User: The target is archease from the Cyanobacteriota/Melainabacteria group.

Target sequence: MSDESGKSATGAGFELLDHPADMGLRVWAGSQEELFSTAGLALTSVLFDTNEIEARTGCEIEVAGSDLELLLYNWLSELLFLFDAEATIFREIDVVSITSDAGNLHLKARAKGEEYESERHSLKTYVKAVTLHQLQIRAGENGYEAVIYLDI

Starting minibinder: RAKTLAELREEALETLRFIVENVEGEVRRELEEAYERVRNAPDDGLLEVVAEALRVMKKYASRNDLIMNQRLGLRNIYTAVREIERRRAARR

Here is the predicted structure of the unmutated complex.
């Protein structure tokens, strides 16, 4: 019925999954960095109409994880935290690198957005937390895919 | 069983203390201050002082894997405190 999805010029995209108790996101992209960028935008689209967000100021975001799934969990949890605690929301999200150092993965991103204002930014869905429930990143011949469940 | 605000405060203090004991210089001084704010805040100020500690840690996390990793744990504590606050507000 309603189609909550998005696609980029490079073929990356996301869509909402139908689930009775939680909200699921399916995300796909040609590279790991693009997958994480797209996942960040998908989370943002659950929270807001992204057309209401202006790319006024930039910031850099860094997270770490012991594997790619935990990295994705930590990445999305940080974006949620930035909205929740810092009133910071993003129009543009660009994961610049995912690198490995001493057995840990490190993500660096650049994002552009603005301060959340309730008169300008309608909250579509309250997200309590990102979950590890069935969190899996699958690699295939055409890139990467992930499903993420959000606790609402 | 769900954790109490007192238990969550203690976990936040343990996290900050562990970092403080393993860093030096300006970062140590700032984190000692964050530790004291968390220790001394009233229950209804706990969420704010935990968020402030997370902001201090962010300034140093890119150059310090201990801080980066410990910040992940403190963020979970923040979420748990927030959800206690939301449940209390909802019962009104």
């Amino acid at each position: 019925m309603s189609d909550e999805s998005g696609k980029s010029a490079t073929g990356a995209g996301f869509e909402l999954l139908d689930h009775p108790a939680d909200m699921g996101l399916r995300v796909w992209a040609g590279s790991q960095e693009e997958l994480f960028s797209t996942a960040g935008l998908a989370l943002t689209s659950v929270l807001f109409d992204t057309n209401e967000i202006e790319a006024r100021t930039g910031c850099e975001i860094e997270v770490a994880g012991s594997d790619l799934e935990l990295l994705l969990y930590n990445w999305l949890s940080e974006l949620l935290f930035l909205f929740d605690a810092e009133a910071t929301i993003f129009r543009e999200i660009d994961v610049v690198s995912i690198t490995s150092d001493a057995g840990n993965l490190h993500l660096k991103a650049r994002a552009k957005g603005e301060e959340y204002e309730s008169e300008r930014h309608s909250l579509k869905t309250y997200v309590k937390a990102v979950t590890l429930h069935q969190l899996q990143i699958r690699a295939g011949e055409n890139g990467y895919e992930a499903v993420i469940y959000l606790d609402i | 069983r769900a954790k109490t605000l007192a238990e969550l405060r203690e976990e936040a203090l343990e996290t900050l203390r562990f970092i403080v004991e393993n860093v030096e210089g300006e970062v140590r001084r700032e984190l000692e201050e964050a530790y004291e704010r968390v220790r001394n805040a009233p229950d209804d100020g706990l969420l704010e002082v935990v968020a402030e500690a997370l902001r201090v840690m962010k300034k140093y996390a890119s150059r310090n894997d201990l801080i980066m990793n410990q910040r992940l744990g403190l963020r979970n504590i923040y979420t748990a405190v927030r959800e206690i606050e939301r449940r209390r507000a909802a019962r009104r």

Reply: All structures and binding effects here are computed predictions, with nothing measured.

User: The first mutant of the binder is Ala51Lys/Leu72Tyr/Arg75Phe. Ala51 and Leu72 graze target Ala85 and Asn74, respectively. Arg75 hydrogen-bonds to target Asn74, rests against Ser77 and forms a salt bridge with Glu78. What happens?

Reply: It is predicted to bind much more weakly, with no reliable placement on the target. Phenylalanine cannot replace arginine's charge or hydrogen bonding, a plausible cause, although the two other enlarged side chains may contribute. The starting design remains the template for further edits.

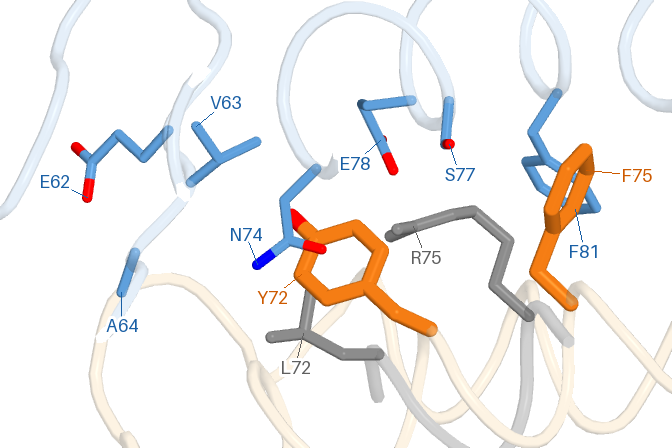
Arg75Phe and Leu72Tyr near target Asn74, Ser77 and Glu78, with old side chains gray, new ones orange and target residues blue. Throughout, dashed lines are the polar contacts of just the one model drawn; the discussion ignores those that don't recur across predictions.

User: What about Leu72Ile/Tyr78Glu/Arg86Lys? Leu72 brushes target Asn74, Tyr78 lies against target Phe81, Asp84 and Ala85, and Arg86 leans on and hydrogen-bonds to target Tyr126.

Reply: Predicted affinity decreases sharply, and no convincing complex forms. Glutamate removes an aromatic ring and would put a negative charge beside target Asp84, which may matter more than the two conservative edits.

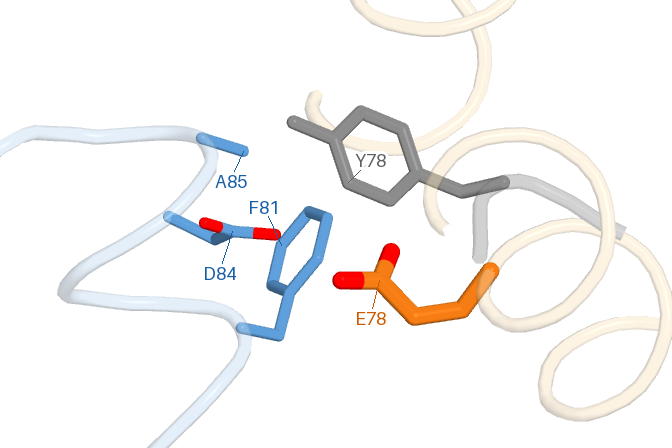
Tyr78Glu laid onto the template's pose, beside target Phe81, Asp84 and Ala85.

User: Leu54Phe/Glu83Asp changes a leucine resting on target Phe81 and a glutamate that hydrogen-bonds to target Tyr126 and lies along Lys128. How does it fare?

Reply: Much weaker binding is predicted, and the binder's position becomes uncertain. Phenylalanine could crowd target Phe81, while aspartate keeps the charge but shortens the reach. Their effects cannot be separated here.

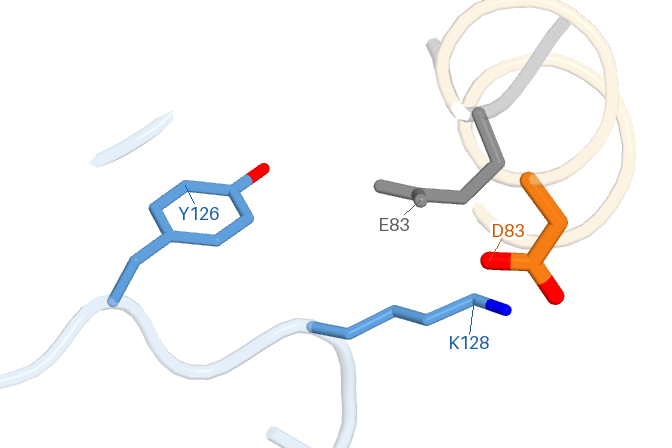
Glu83Asp beside target Tyr126 and Lys128.

User: And Tyr78Lys/Arg86Leu? These replace the ring covering target Phe81, Asp84 and Ala85 and the arginine bonded to target Tyr126.

Reply: This mutant is predicted to bind far more weakly and has no dependable pose. Lysine could in principle pair with target Asp84, but it lacks the broad, flat face this patch seems to prefer. Leucine also gives up a hydrogen bond at binder position 86.

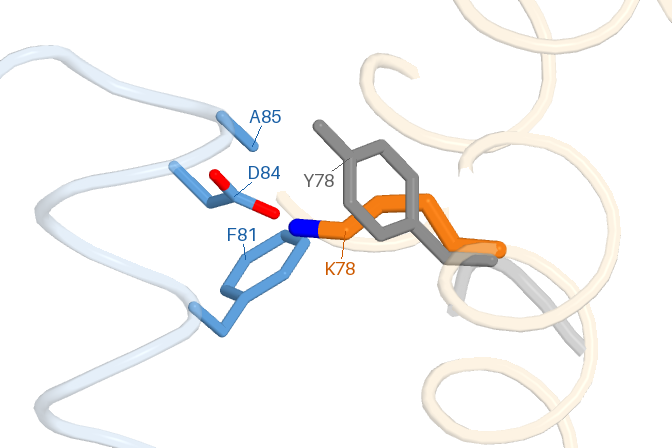
Tyr78Lys superimposed on the template's pose, with target Phe81, Asp84 and Ala85.

User: Next is Ser62Asn/Glu83Gln/Arg86Ala. Ser62, in a binder loop, skims target Glu62. Glu83 and Arg86, on the fourth helix, both hydrogen-bond to target Tyr126, and Glu83 also touches target Lys128.

Reply: Predicted affinity decreases. Asn62 settles against target Glu62, but Gln83 only brushes target Lys128, Ala129 and Asp151, and Ala86 makes no lasting contact. Losing both bonds to target Tyr126 probably outweighs the added loop contact.

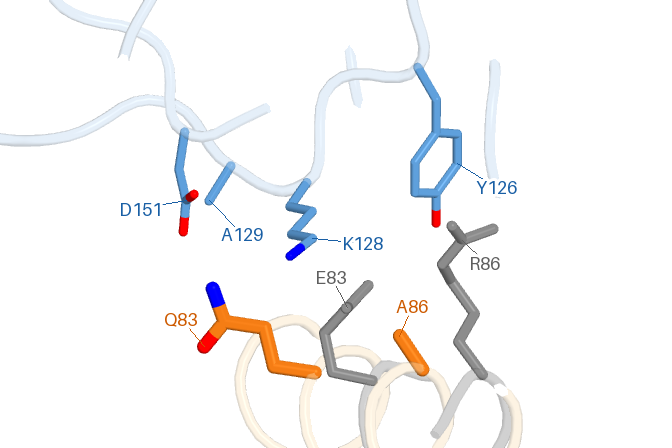
Glu83Gln and Arg86Ala with target Tyr126, Lys128, Ala129 and Asp151.

User: What does Asn76Lys/Tyr78Phe/Glu83Gln do? Asn76 lightly touches target Tyr73, Tyr78 covers the patch around target Phe81, and Glu83 meets target Tyr126 and Lys128.

Reply: It brings a large decrease in predicted affinity, leaving no trustworthy contacts to inspect. Keeping a ring at binder position 78 is not enough in this combination. The missing hydroxyl, the new positive charge at 76 or the lost negative charge at 83 could each matter.

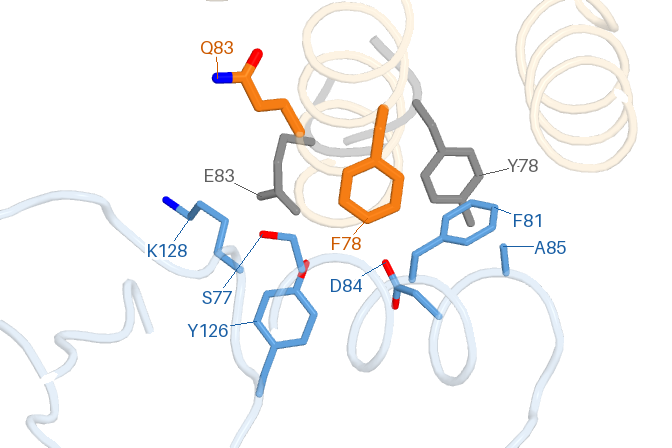
Tyr78Phe and Glu83Gln laid onto the template's pose, near target Phe81, Asp84, Tyr126 and Lys128.

User: Consider Arg71Gln/Arg75Tyr/Glu83Leu. Both arginines form salt bridges with target Glu78, and Glu83 hydrogen-bonds to target Tyr126.

Reply: The mutant is predicted to bind much more weakly, without a settled binding mode. Neither arginine's replacement is charged, so target Glu78 would lose both partners. That is a likely cost, with the loss of Glu83's polar group a possible further one.

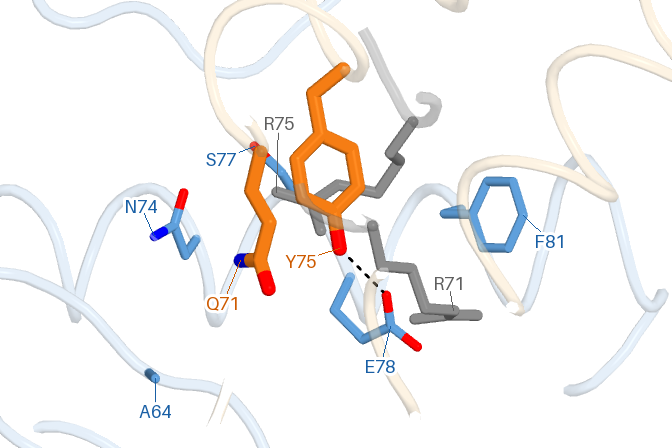
Arg75Tyr and Arg71Gln around target Asn74, Ser77, Glu78 and Phe81.

User: How about Ala51His/Glu83Asp? Ala51 just reaches target Ala85, and Glu83 contacts target Tyr126 and Lys128.

Reply: Predicted affinity decreases steeply, and the complex is poorly defined. Histidine may be too bulky where alanine sits. Both mutants carrying Glu83Asp fare badly, which casts suspicion on that edit, but neither isolates it.

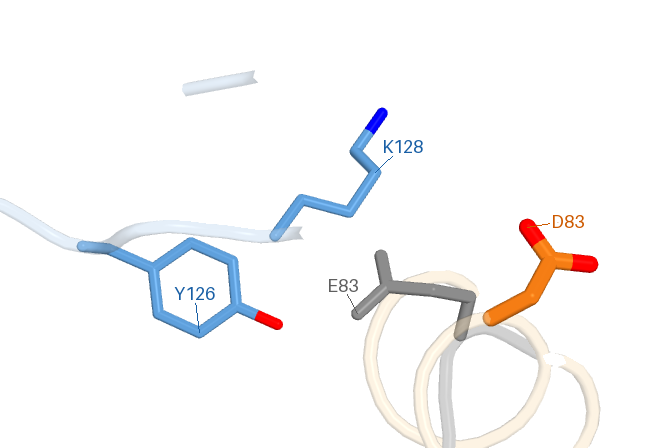
Glu83Asp placed on the template's pose, next to target Tyr126 and Lys128.

User: In Asp65Leu/Arg82Leu, Asp65 has no stable partner on the target. Arg82 lies against target Asp84, forms a salt bridge with it, and hydrogen-bonds to target Tyr126 and the Lys128 backbone. What is the result?

Reply: Binding is predicted to be weaker. Leu65 grazes target Asn104, and Leu82 keeps only the packing against target Asp84. Binder Arg86 takes over the salt bridge, while Glu83 loses its target contacts. A hydrocarbon side chain seems a poor match for the polar site around position 82.

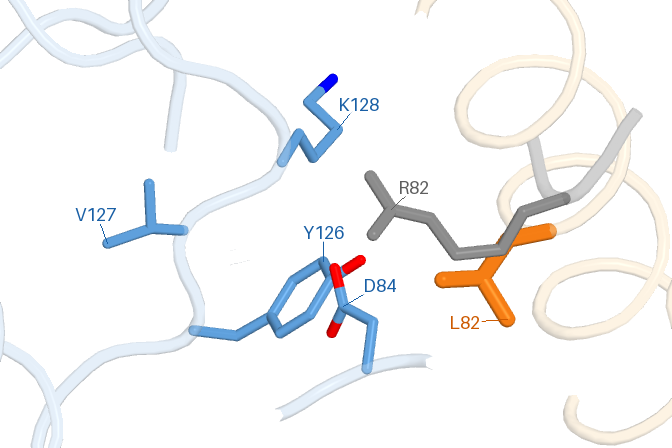
Arg82Leu among target Asp84, Tyr126, Val127 and Lys128.

User: And Gln70Asn/Asn76Asp? Gln70 makes no lasting target contact, and Asn76 only brushes target Tyr73.

Reply: This mutant is predicted to bind more tightly and becomes the template. Asp76 hydrogen-bonds to target Tyr73, and binder Met68 gains contact with target Glu62. A carboxylate is a good acceptor for a tyrosine hydroxyl, making Asp76 the likelier contributor. Asn70 still has no steady partner, though an indirect effect is possible.

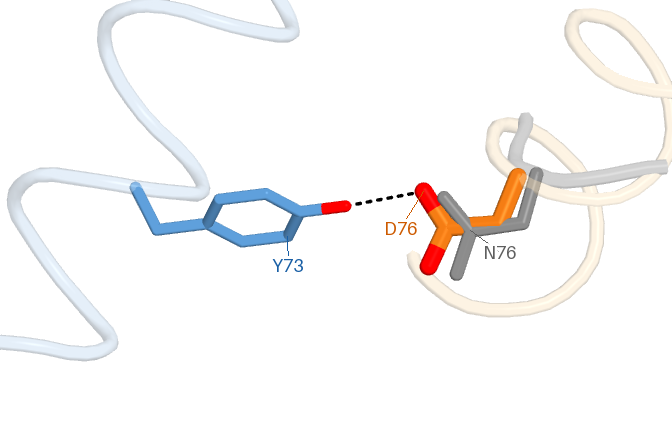
Asn76Asp beside target Tyr73.

User: On this template, what does Arg75His/Glu83Tyr do? Arg75 hydrogen-bonds to the side chain and backbone of target Asn74, lies against Ser77 and Phe81, and pairs with Glu78. Binder Glu83 still meets target Tyr126 and Lys128.

Reply: Predicted affinity decreases greatly, and no clear docking arrangement emerges. Histidine is shorter than arginine and mostly neutral, so it probably cannot span those partners. The bulky tyrosine may add to the loss.

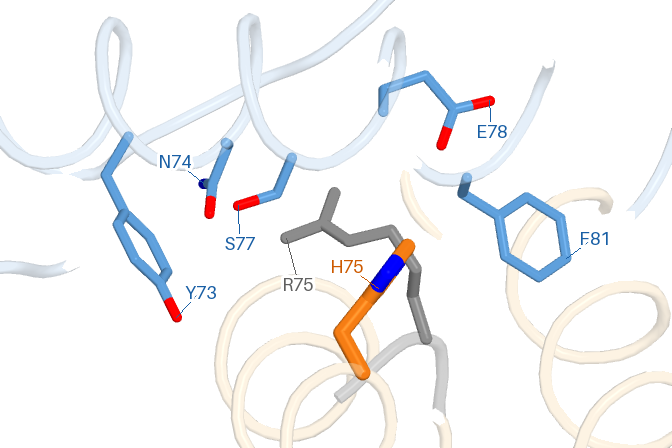
Arg75His with target Tyr73, Asn74, Ser77, Glu78 and Phe81.

User: Next is Arg55Tyr/Asp76Phe/Arg82Lys. Arg55 forms a salt bridge with target Glu86, Asp76 bonds to target Tyr73, and Arg82 links target Asp84, Tyr126 and Lys128.

Reply: The prediction is much weaker binding, with the pose left unresolved. The aromatic replacements would remove a salt bridge and a hydrogen bond, whereas lysine at least preserves its position's charge. That makes the aromatics the stronger suspects.

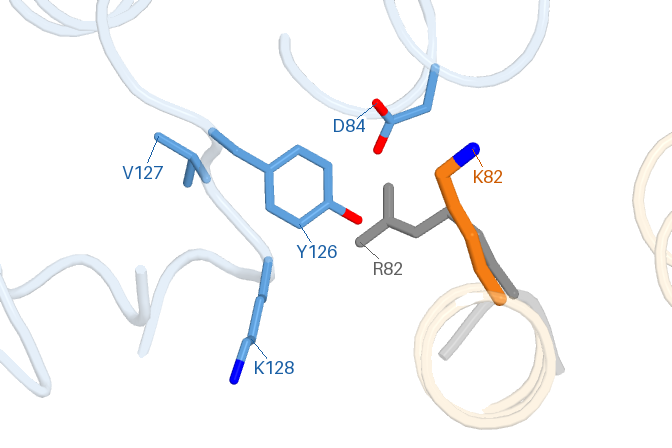
Arg82Lys near target Asp84, Tyr126, Val127 and Lys128.

User: What about Arg55His/Leu72Lys? Arg55 lies against and pairs with target Glu86, while Leu72 rests on target Asn74.

Reply: It is predicted to bind far more weakly. The binder shifts, with His55 hydrogen-bonding to the backbone of target Phe83 and Asp84 and touching Phe83, Ala87 and Tyr116. Binder Lys72 finds no steady partner, Met68 leaves target Glu62 and Val63, and Arg75 loses a hydrogen bond to target Asn74. The new contacts apparently fail to compensate for disturbing the fourth helix.

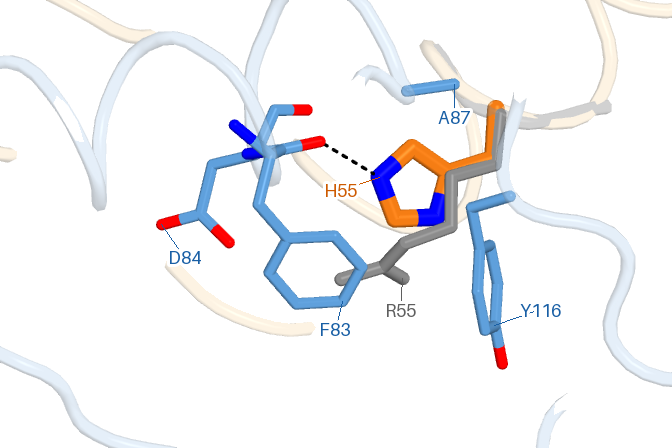
Arg55His with the old binder laid onto the new pose, near target Phe83, Asp84, Ala87 and Tyr116.

User: Arg82Asn/Glu83Lys changes two neighbors that both contact target Tyr126 and Lys128, with Arg82 also bridging to target Asp84. How does it compare?

Reply: Predicted affinity decreases. Asn82 hydrogen-bonds to target Tyr126, Lys83 pairs with target Asp151, and binder Arg75 and Asp76 gain some packing. However, target Asp84 loses both that bridge from position 82 and a hydrogen bond from binder Tyr78, which may outweigh the gains.

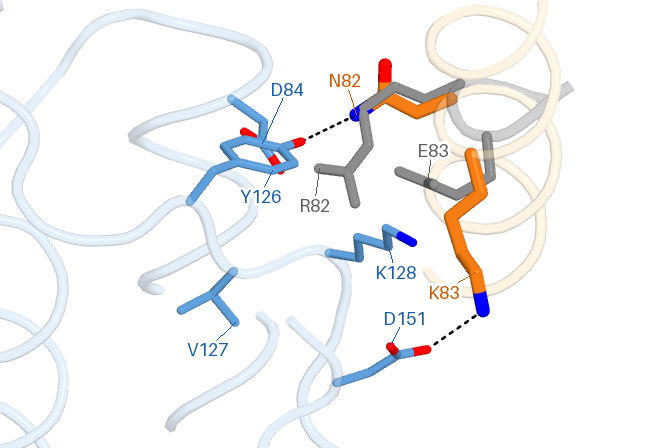
Arg82Asn and Glu83Lys with target Asp84, Tyr126, Lys128 and Asp151.

User: And Ser62Asn/Arg75Glu? Ser62 grazes target Glu62, and Arg75 engages target Asn74, Ser77, Glu78 and Phe81.

Reply: There is a large decrease in predicted affinity, and the binder cannot be placed with confidence. Reversing the charge at 75 would set a carboxylate against target Glu78, probably turning attraction into repulsion. The loop edit's share is unknown.

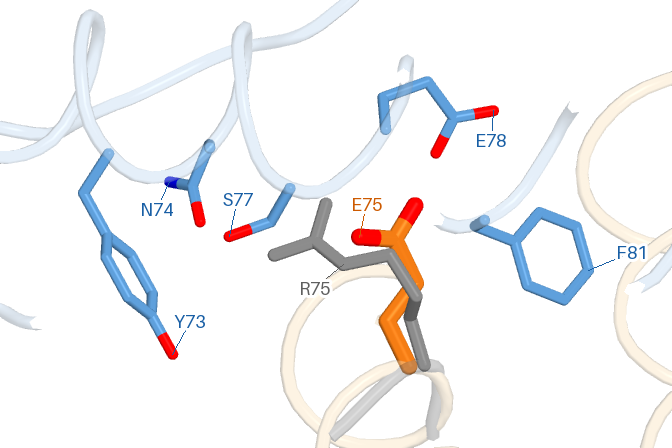
Arg75Glu overlaid on the template's pose, near target Asn74, Ser77, Glu78 and Phe81.

User: Arg55Ser/Tyr78Ile replaces the arginine paired with target Glu86 and the tyrosine that covers target Phe81, Asp84 and Ala85 and hydrogen-bonds to Asp84. What follows?

Reply: This mutant is predicted to bind much more weakly, with no credible bound structure. Serine cannot make the salt bridge, and branched isoleucine offers neither a flat ring nor a hydroxyl. Support from both the third and fourth helices is probably reduced.

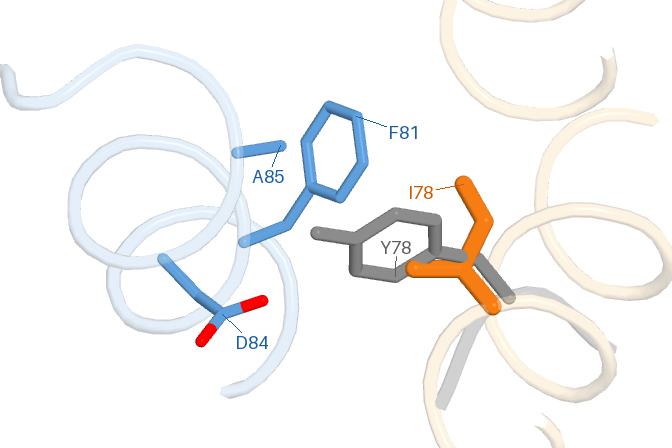
Tyr78Ile laid onto the template's pose, beside target Phe81, Asp84 and Ala85.

User: How does Arg82Lys/Arg86Asn fare? Arg82 pairs with target Asp84 and bonds to Tyr126 and the Lys128 backbone, while binder Arg86 leans on and bonds to target Tyr126.

Reply: Predicted affinity increases, and both edits join the template. Lys82 keeps the salt bridge to target Asp84, and Asn86 the hydrogen bond to target Tyr126. Binder Leu72 and Asp76 gain packing against target Val63 and Tyr73, respectively, while binder Glu83 loses its contacts. Smaller side chains may let the helix seat better, but this mix of gains and losses does not fully explain the result.

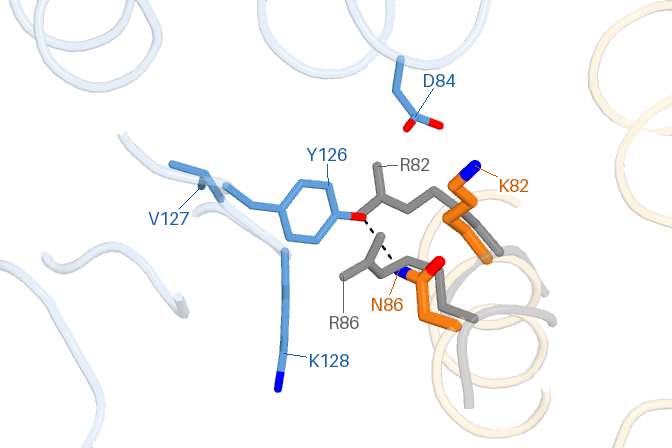
Arg82Lys and Arg86Asn among target Asp84, Tyr126, Val127 and Lys128.

User: What about Lys58Arg/Arg71Lys/Leu72Ser? Lys58 skims target Leu82, Arg71 pairs with target Glu78, and Leu72 rests on target Val63, Ala64 and Asn74.

Reply: It is predicted to bind much more tightly, and all three edits are kept. Arg58 lies against target Leu82 and Glu86, forming a salt bridge with the latter. Lys71 retains the pairing with target Glu78 and adds a hydrogen bond to the target's Glu62 backbone. Ser72 touches target Asn74, and binder Asn69 gains a hydrogen bond to target Asn104. Binder Arg75 loses packing against target Glu78 but keeps the salt bridge. The added polar contacts plausibly drive the gain, though no single edit can be credited.

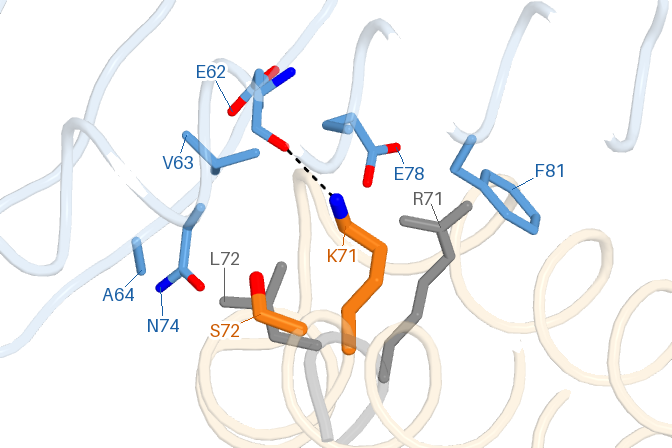
Leu72Ser and Arg71Lys near target Glu62, Val63, Ala64, Asn74 and Glu78.

User: Which design is best overall, and what does this target want from a binder?

Reply: The best carries Lys58Arg/Gln70Asn/Arg71Lys/Leu72Ser/Asn76Asp/Arg82Lys/Arg86Asn. It is predicted to bind far more tightly than the starting design, with a confidently modelled interface.

Final sequence: RAKTLAELREEALETLRFIVENVEGEVRRELEEAYERVRNAPDDGLLEVVAEALRVMRKYASRNDLIMNNKSGLRDIYTAVKEIENRRAARR

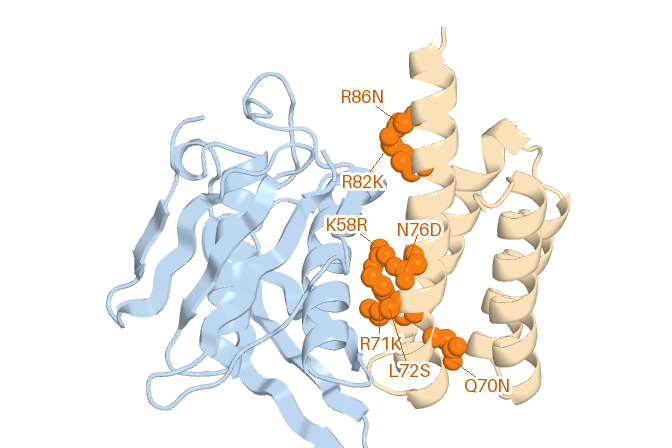
The whole final complex, with the target pale blue, the binder pale orange and side chains that differ from the start as orange spheres.

The predictions favor positive side chains facing the acidic residues of a target helix: binder Arg55 and Arg58 at target Glu86, binder Lys71 and Arg75 at target Glu78, and binder Lys82 at target Asp84. Nonpolar contact comes from binder Leu54 and Tyr78 around target Phe81, and from Met68 against the target's strands. Short polar side chains suit the edges, where binder Asn69, Asp76 and Asn86 hydrogen-bond to target Asn104, Tyr73 and Tyr126, respectively, and a small serine is accommodated at binder position 72.

The predictions argue against replacing binder Arg55, Arg75 or Tyr78, removing the positive charge at 82, or adding bulk at 51 or 54. Every mutant that changes Glu83 also loses predicted affinity, although that residue's contacts are absent from the best design, so its role is unclear. Because every mutant combines edits, these preferences for individual positions remain inferences.